# Minibinder edits against a flavin reductase-like domain

The binder covers a surface of strands and loops where exposed aromatic and aliphatic side chains lie among several arginines. This surface belongs to the target, a flavin reductase-like domain-containing protein from Actinomycetes.

Target sequence: MDRTRAASKARISTLPSAILATNPNCEGSDVKSTLTPTGTREFIRAISCAATPVTIVTTHTGDTRWGQTVSAVSRVSDEPAVLGVCINRRSPINAAIRTSGAFNVSLLGPEHHGAADAFAGRRRDGRLPFTFADSEWADGVNGLPVYIDSVAAFECALHSVTDVGSHHLYLGEVRHVVHTDAEPLLHLRGAYRTLSAHTTEGHHA

Starting binder, a helical design of 69 residues: GFDFFSDFFEDNEEEIEFLFEYIEEKGIDPIEELADMSKDEDVDIDMFIMQYLLNNDEEFREEFGRKFR

Modelled complex:
């Protein structure tokens, strides 16, 4: 009768191991005990197969603007409207978001790869890292920076922060949005990518 | 691949040395002005100060750009 359980047995035995891997002592010991350096490289290779949007997360404290390029962005809830972003724990923007209690997410298009590089800390074509050019940024409704000509932008109140390990997971309750018909800039396997046009309505040769 | 930390965070010894020489020469103590924010223990304080100066100090931007362009 239940000869089909053999395949499910392998999946069930995996779940308890994943639970044990959530050991709270995660500094040097948990990194080694959860995955070896080879296992971590394989994880990174595997997860890098997922194409992700390219965004810049922004906030401000006093008159200082802060920004960080982030591709770990997710729809979390529709009601209330909540999105999630994962930010490397070493980034200075973490302290700024904690202080301000708010952040914006600007979804970039293909022509914005220079800004994406700058807010990732790269220096290209004389552009300084982490520097806001007035021609590229405007104040959103919440007074935080929004990238001009972004594909979409989300203005968030900080809902929660979770310390996961190498990254902090921020949940933001979305208070204001803008969007366009433009195509997004993507990141896949360490490189920027764009969407190809796909035409199924007209005929070509 | 959801981490957009560049080589800048991993190979920036000359930039950090320049930062501290600039701070000492100008007599600036940005840590006192940012003390509440710098209490977040995981944040790289050197990078925090550098981003602050890049966005608030025109002379720092000019000298940094000239040296590391």
């Amino acid at each position: 009768m239940d000869r089909t359980r053999a395949a499910s047995k392998a999946r069930i035995s995996t779940l308890p191991s994943a639970i044990l891997a959530t050991n709270p002592n995660c500094e040097g010991s948990d990194v080694k005990s959860t995955l070896t350096p080879t296992g971590t490289r394989e994880f990174i290779r595997a997860i890098s197969c997922a194409a992700t949007p390219v965004t810049i997360v922004t906030t401000h404290t006093g008159d200082t603007r802060w920004g960080q390029t982030v591709s770990a962005v997710s729809r979390v809830s529709d009601e209330p409207a909540v999105l999630g972003v994962c930010i490397n724990r070493r980034s200075p923007i973490n302290a700024a978001i904690r202080t301000s209690g708010a952040f914006n997410v600007s979804l970039l298009g293909p022509e914005h790869h220079g800004a994406a590089d700058a807010f990732a800390g790269r220096r290209r074509d004389g552009r300084l890292p982490f520097t806001f050019a007035d021609s590229e940024w405007a104040d959103g409704v919440n007074g935080l920076p929004v990238y001009i000509d972004s594909v979409a932008a989300f203005e968030c109140a900080l809902h929660s922060v979770t310390d996961v390990g190498s990254h902090h997971l921020y949940l933001g309750e979305v208070r204001h949005v803008v969007h366009t018909d433009a195509e997004p800039l993507l990141h896949l396997r360490g490189a920027y990518r764009t969407l190809s046009a796909h035409t199924t309505e007209g005929h070509h040769a | 691949g959801f981490d957009f930390f560049s080589d800048f965070f991993e190979d920036n010894e000359e930039e950090i040395e320049f930062l501290f020489e600039y701070i000492e020469e100008k007599g600036i103590d940005p840590i006192e002005e940012l003390a509440d924010m710098s209490k977040d223990e995981d944040v790289d304080i050197d990078m925090f100060i550098m981003q602050y100066l890049l966005n608030n100090d025109e002379e720092f931007r000019e000298e940094f750009g000239r040296k590391f362009r």

Every complex here is modelled, so structures and binding outcomes are predictions, not measurements. Each candidate is made from, and compared with, the current lead, which at first is the starting binder. Edits always refer to binder residues.

## 1. F48V, R69L

This candidate ranks higher and becomes the current lead. At the binder's C-terminus, R69 meets only target G126, whereas leucine lies along target R123, G126, R127 and L128. Removing a positive charge beside an arginine-rich loop plausibly helps. In helix 3, the smaller V48 keeps target W66 and P92 but lets go of A95. Neither edit is tested alone.

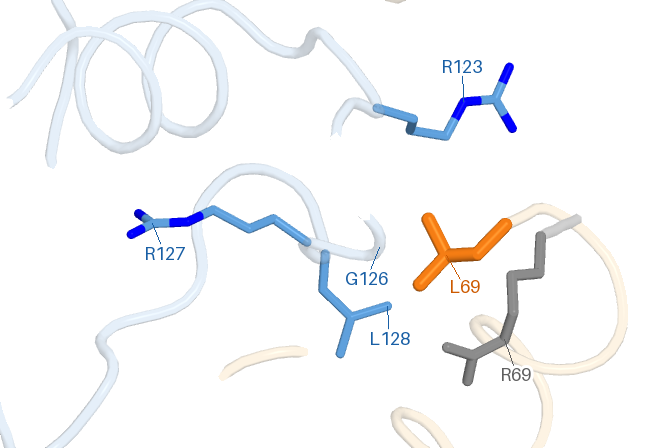
R69L beside target R123, G126, R127 and L128, with the old side chain gray, the new one orange and target residues blue. Here and below, any dashes link polar atoms that lie close in one sampled model; a bond that most other predictions lack is treated as absent in the text.

## 2. S6G, M47Q, L69Y

The score is about level, and the current lead stays. G6 loses serine's side-chain hydrogen bond to target A120 but retains the backbone one. Q47 rests against target P92 as methionine does. Y69 trades target R123 and R127 for P129 and a backbone hydrogen bond to G126, so the tail seems able to settle in different ways.

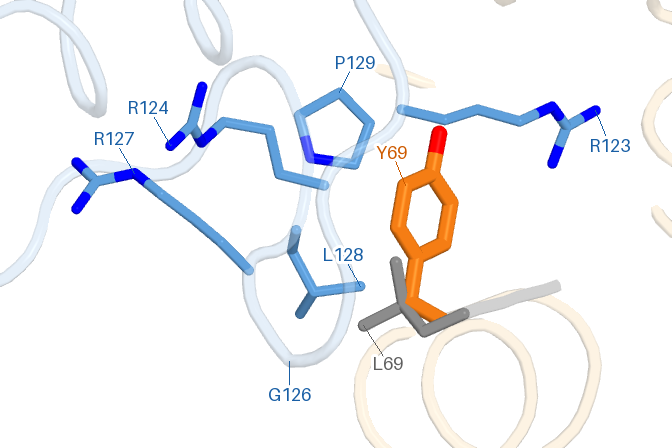
L69Y near target R123, G126, R127, L128 and P129.

## 3. D3K, F9H

The ranking hardly moves, and neither edit is kept. In helix 1, F9 contacts target P92 and F130 and makes a backbone hydrogen bond to R90, while histidine only grazes R90. K3 gives up aspartate's marginal contacts. The binder shifts, bringing its V43 to target P92 and its M47 to target F130, which may compensate.

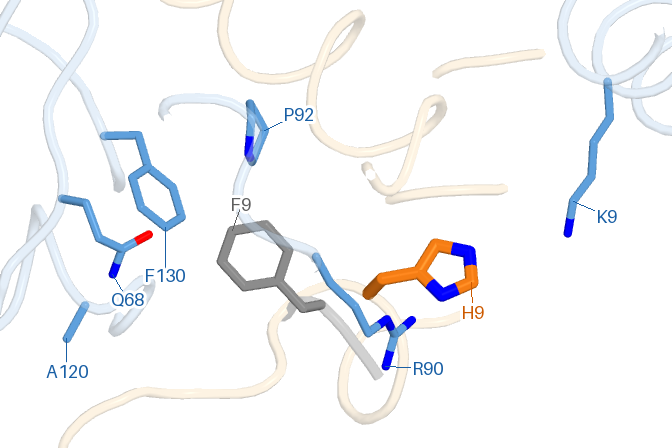
F9H with target R90, P92 and F130 nearby.

## 4. F9M, I45V, L54F

By the model, binding is about as likely as before, so the current lead holds. M9 retains only target F130 from phenylalanine's contacts. In helix 3, position 45 has no lasting contact with either side chain, and F54 takes over leucine's place against target P129.

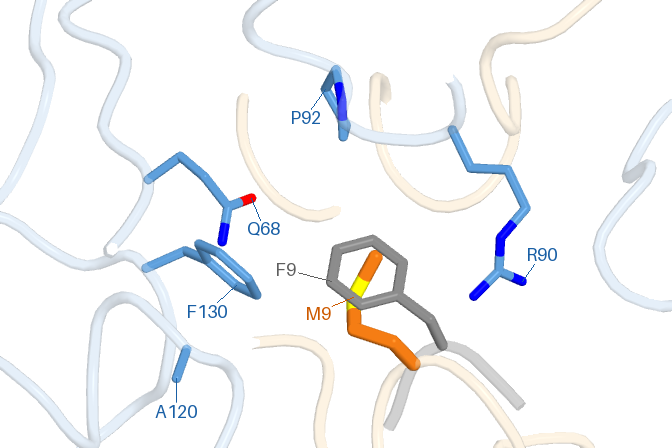
F9M near target R90, P92 and F130.

## 5. I45S, Q51V

This pair scores alongside the current lead and is set aside. S45, like isoleucine, stays clear of the target. In helix 3, Q51 spans target W66, P92 and F130, and the shorter valine still reaches the aromatic rings. This suggests the pocket does not require glutamine's amide.

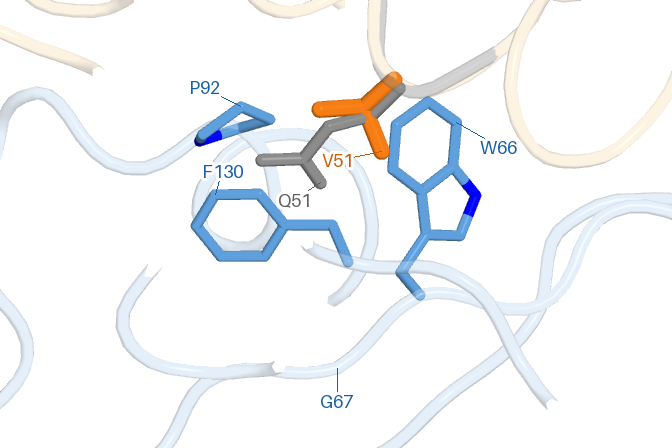
Q51V among target W66, P92 and F130.

## 6. F2A, E10D, L34M

Predicted binding is essentially unchanged, and the edits are dropped. In the N-terminal loop, A2 loses phenylalanine's contacts with target S71, A72 and H167. D10 preserves the salt bridge to target R90, while M34 in helix 2 leaves target W66. The binder repositions, and new contacts from its F4, F5 and F9 may offset the losses.

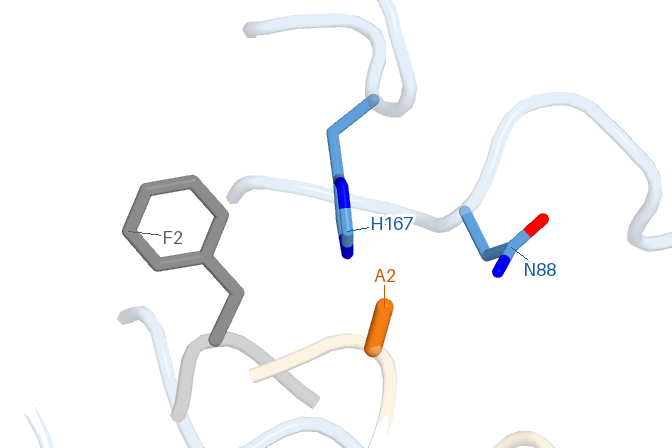
F2A near target N88 and H167, with the old binder laid onto the new pose.

## 7. F9E, K39N

The candidate ranks about even with the current lead, which remains. Glutamate gives up all of F9's contacts, forming no steady salt bridge with target R90, and the pose shifts. Position 39 in helix 2 is off the interface before and after. With histidine and methionine also tolerated, the ring at binder position 9 appears dispensable.

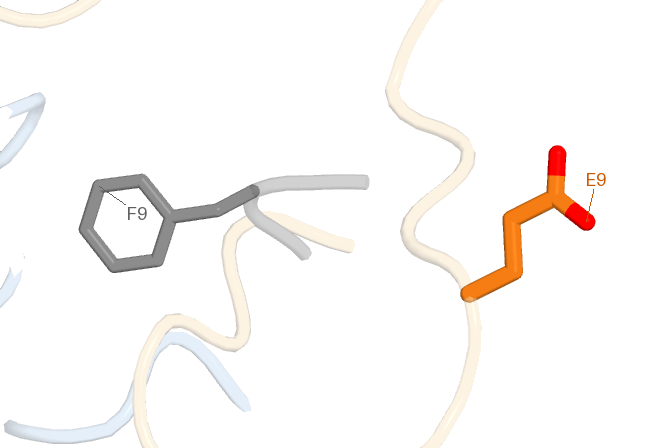
F9E with the old binder laid onto the new pose and no target residue close enough to draw.

## 8. F5Y, E33Q, S38L

This design is superior by the score and takes over as the current lead. In helix 1, F5 touches target N88 and R90, and tyrosine adds Q68, S91 and P92. In helix 2, L38 reaches target I19, a hydrophobic contact that serine lacks. Q33 removes a charge away from the interface.

The pose also changes: binder F20 meets target R11, and binder D7 forms a salt bridge with target R122. The broader footprint may explain the gain, but no edit can be credited alone.

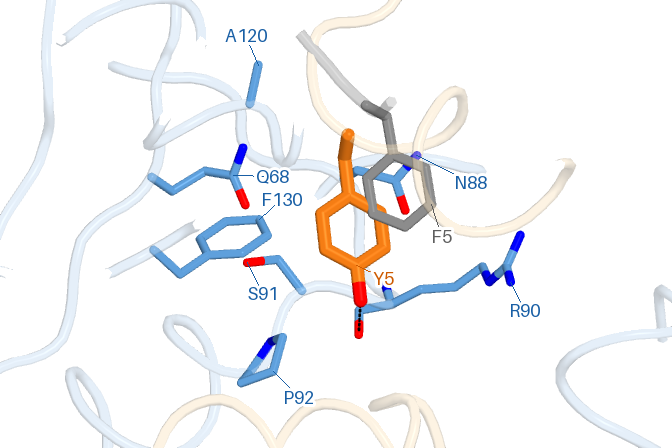
F5Y among target Q68, N88, R90, S91 and P92.

## 9. F8Y, I23L, D42E

The score shows no clear difference, so nothing is carried forward. In helix 1, Y8 keeps target G121 but loses P129, and position 23 remains out of contact. In the loop between helices 2 and 3, E42 preserves the salt bridge to target R89 and adds a hydrogen bond to H168. Like aspartate, it lies near the similarly charged target D163.

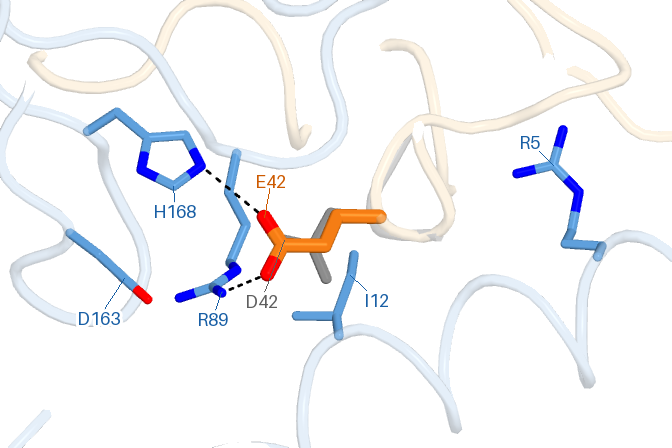
D42E near target R89, D163 and H168.

## 10. K39N, N56K, R61K

Predicted binding stays similar, and the current lead is retained. At the end of helix 3, K56 exchanges a hydrogen bond to target T64 for a salt bridge with D63. K61 in helix 4 lies against target L128 as arginine does, presumably through its aliphatic stem. N39 loses only a glancing touch on target I19.

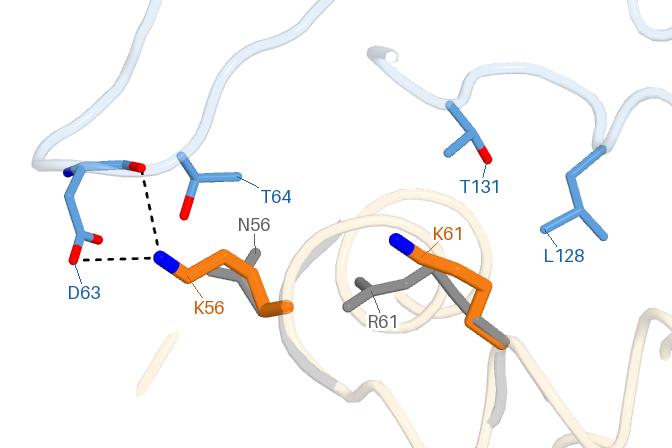
N56K and R61K near target D63, T64 and L128.

## 11. E41D, V43M

This candidate is predicted to bind worse and is discarded. Both edits lie in the loop between helices 2 and 3. The shorter D41 loses target N23, while M43 adds target R90 and A95 to valine's S91 and P92. The binder shifts, its F20 leaving target I12 and its I31 leaving target P16. The longer methionine may displace the loop, though the aspartate could also be responsible.

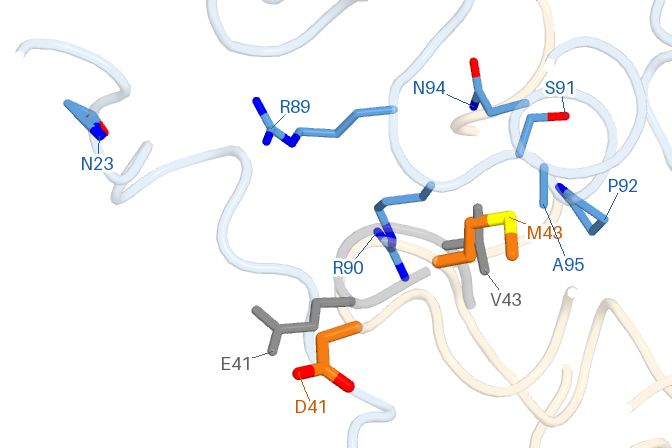
V43M and E41D near target N23, R90, S91, P92 and A95.

## 12. D7Y, D42E, L69F

The result scores below the current lead, which stays. Y7 in helix 1 touches target R122 but cannot form aspartate's salt bridge. E42 still pairs with target R89. F69 exchanges target G126 and R127 for P129, and binder F20 loses target R11 and I12. Since E42 and an aromatic at 69 each appear in level candidates, the lost salt bridge is a reasonable but unproven suspect.

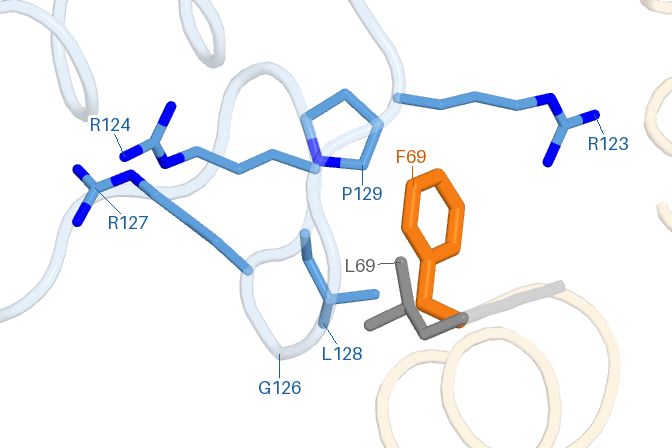
L69F beside target R123, G126, R127, L128 and P129.

## 13. F2K, I45P

The design ranks roughly level and is not adopted. K2 leaves target G190 and merely brushes target I44. Proline at the start of helix 3 loses isoleucine's contact with target I12. In the shifted pose, new hydrogen bonds from binder D3 to target H167 and from binder F68's backbone to target R123 may make up the difference.

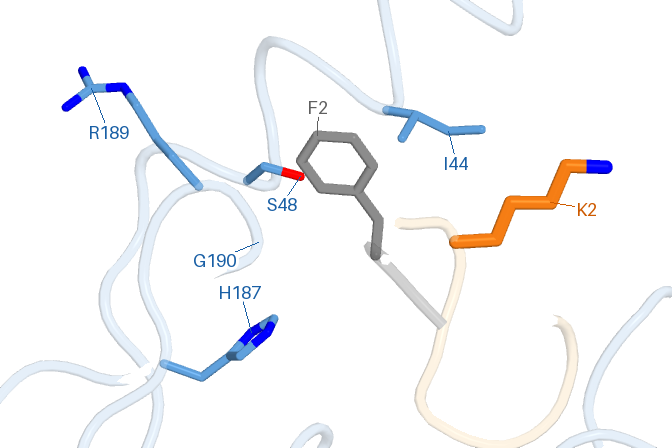
F2K near target I44 and G190.

## 14. Y5F, I31E, R61K

The model finds this candidate about as likely to bind, leaving the current lead in place. F5 keeps target N88 and R90 but loses Q68, S91 and P92, the last now met by binder F9. E31 in helix 2 abandons target P16 and I19, while K61 retains target L128. The contacts do not explain why these losses cost so little, and the result cautions against crediting tyrosine alone for candidate 8.

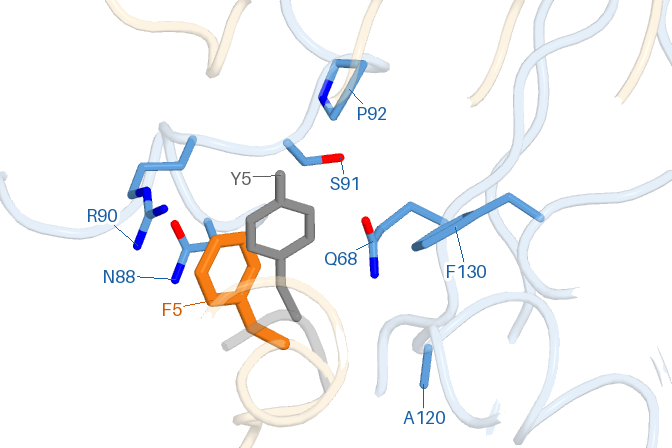
Y5F among target Q68, N88, R90, S91 and P92.

## 15. E15A, D42E, Y52R

This design is inferior by the score and is not kept. A15 removes helix 1's salt bridge to target R123, and binder D7 loses its own to target R122. E42 again pairs with target R89. In helix 3, R52 leaves target T64 for W66 and a salt bridge with D63. Weaker charge pairing along the arginine-rich loop is a plausible cause, although E15A is not isolated.

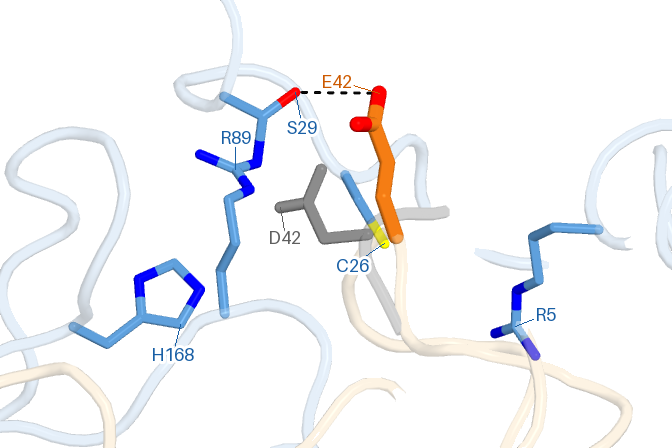
D42E near target R5, R89 and H168.

## The best design and what the predictions favor

Candidate 8 is the best overall, carrying F5Y, E33Q, S38L, F48V and R69L. It ranks far above the starting binder, and its modelled interface is confident.

Final sequence: GFDFYSDFFEDNEEEIEFLFEYIEEKGIDPIEQLADMLKDEDVDIDMVIMQYLLNNDEEFREEFGRKFL

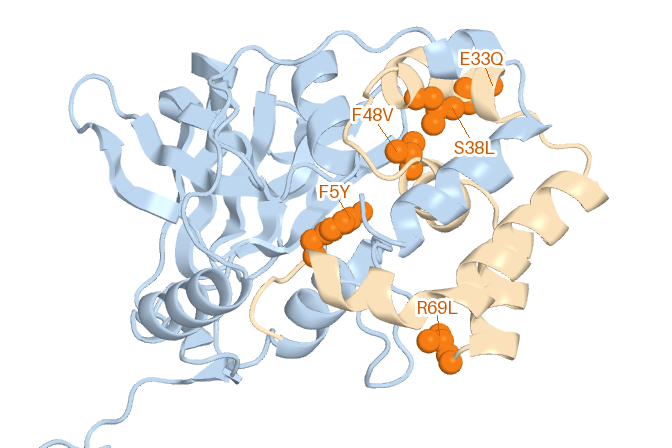
The final complex, with the target pale blue, the binder pale orange and side chains that differ from the start as orange spheres.

The predictions favor a largely nonpolar center with acidic edges. Binder M47, V48 and Q51 cover the target's W66, P92 and F130 patch, where valine at 51 also fits. Binder F4, never edited, sits among target T69, H187 and Y192, with either phenylalanine or tyrosine beside it at 5. Leucines at binder 38 and 69 each arrive with an improvement, meeting target I19 and the R123–L128 loop respectively.

At the edges, binder D7 and E15 pair with target R122 and R123, an acid at binder 42 with target R89, and binder D44 with target R5 and R90. Binder N55 hydrogen-bonds to the target backbone at F130 and F132. Binder positions 2, 9, 39 and 45 appear permissive.

The predictions argue against removing the acids at binder 7 or 15, and against combining a shorter side chain at 41 with a longer one at 43. These cautions all rest on grouped edits, so individual effects remain uncertain.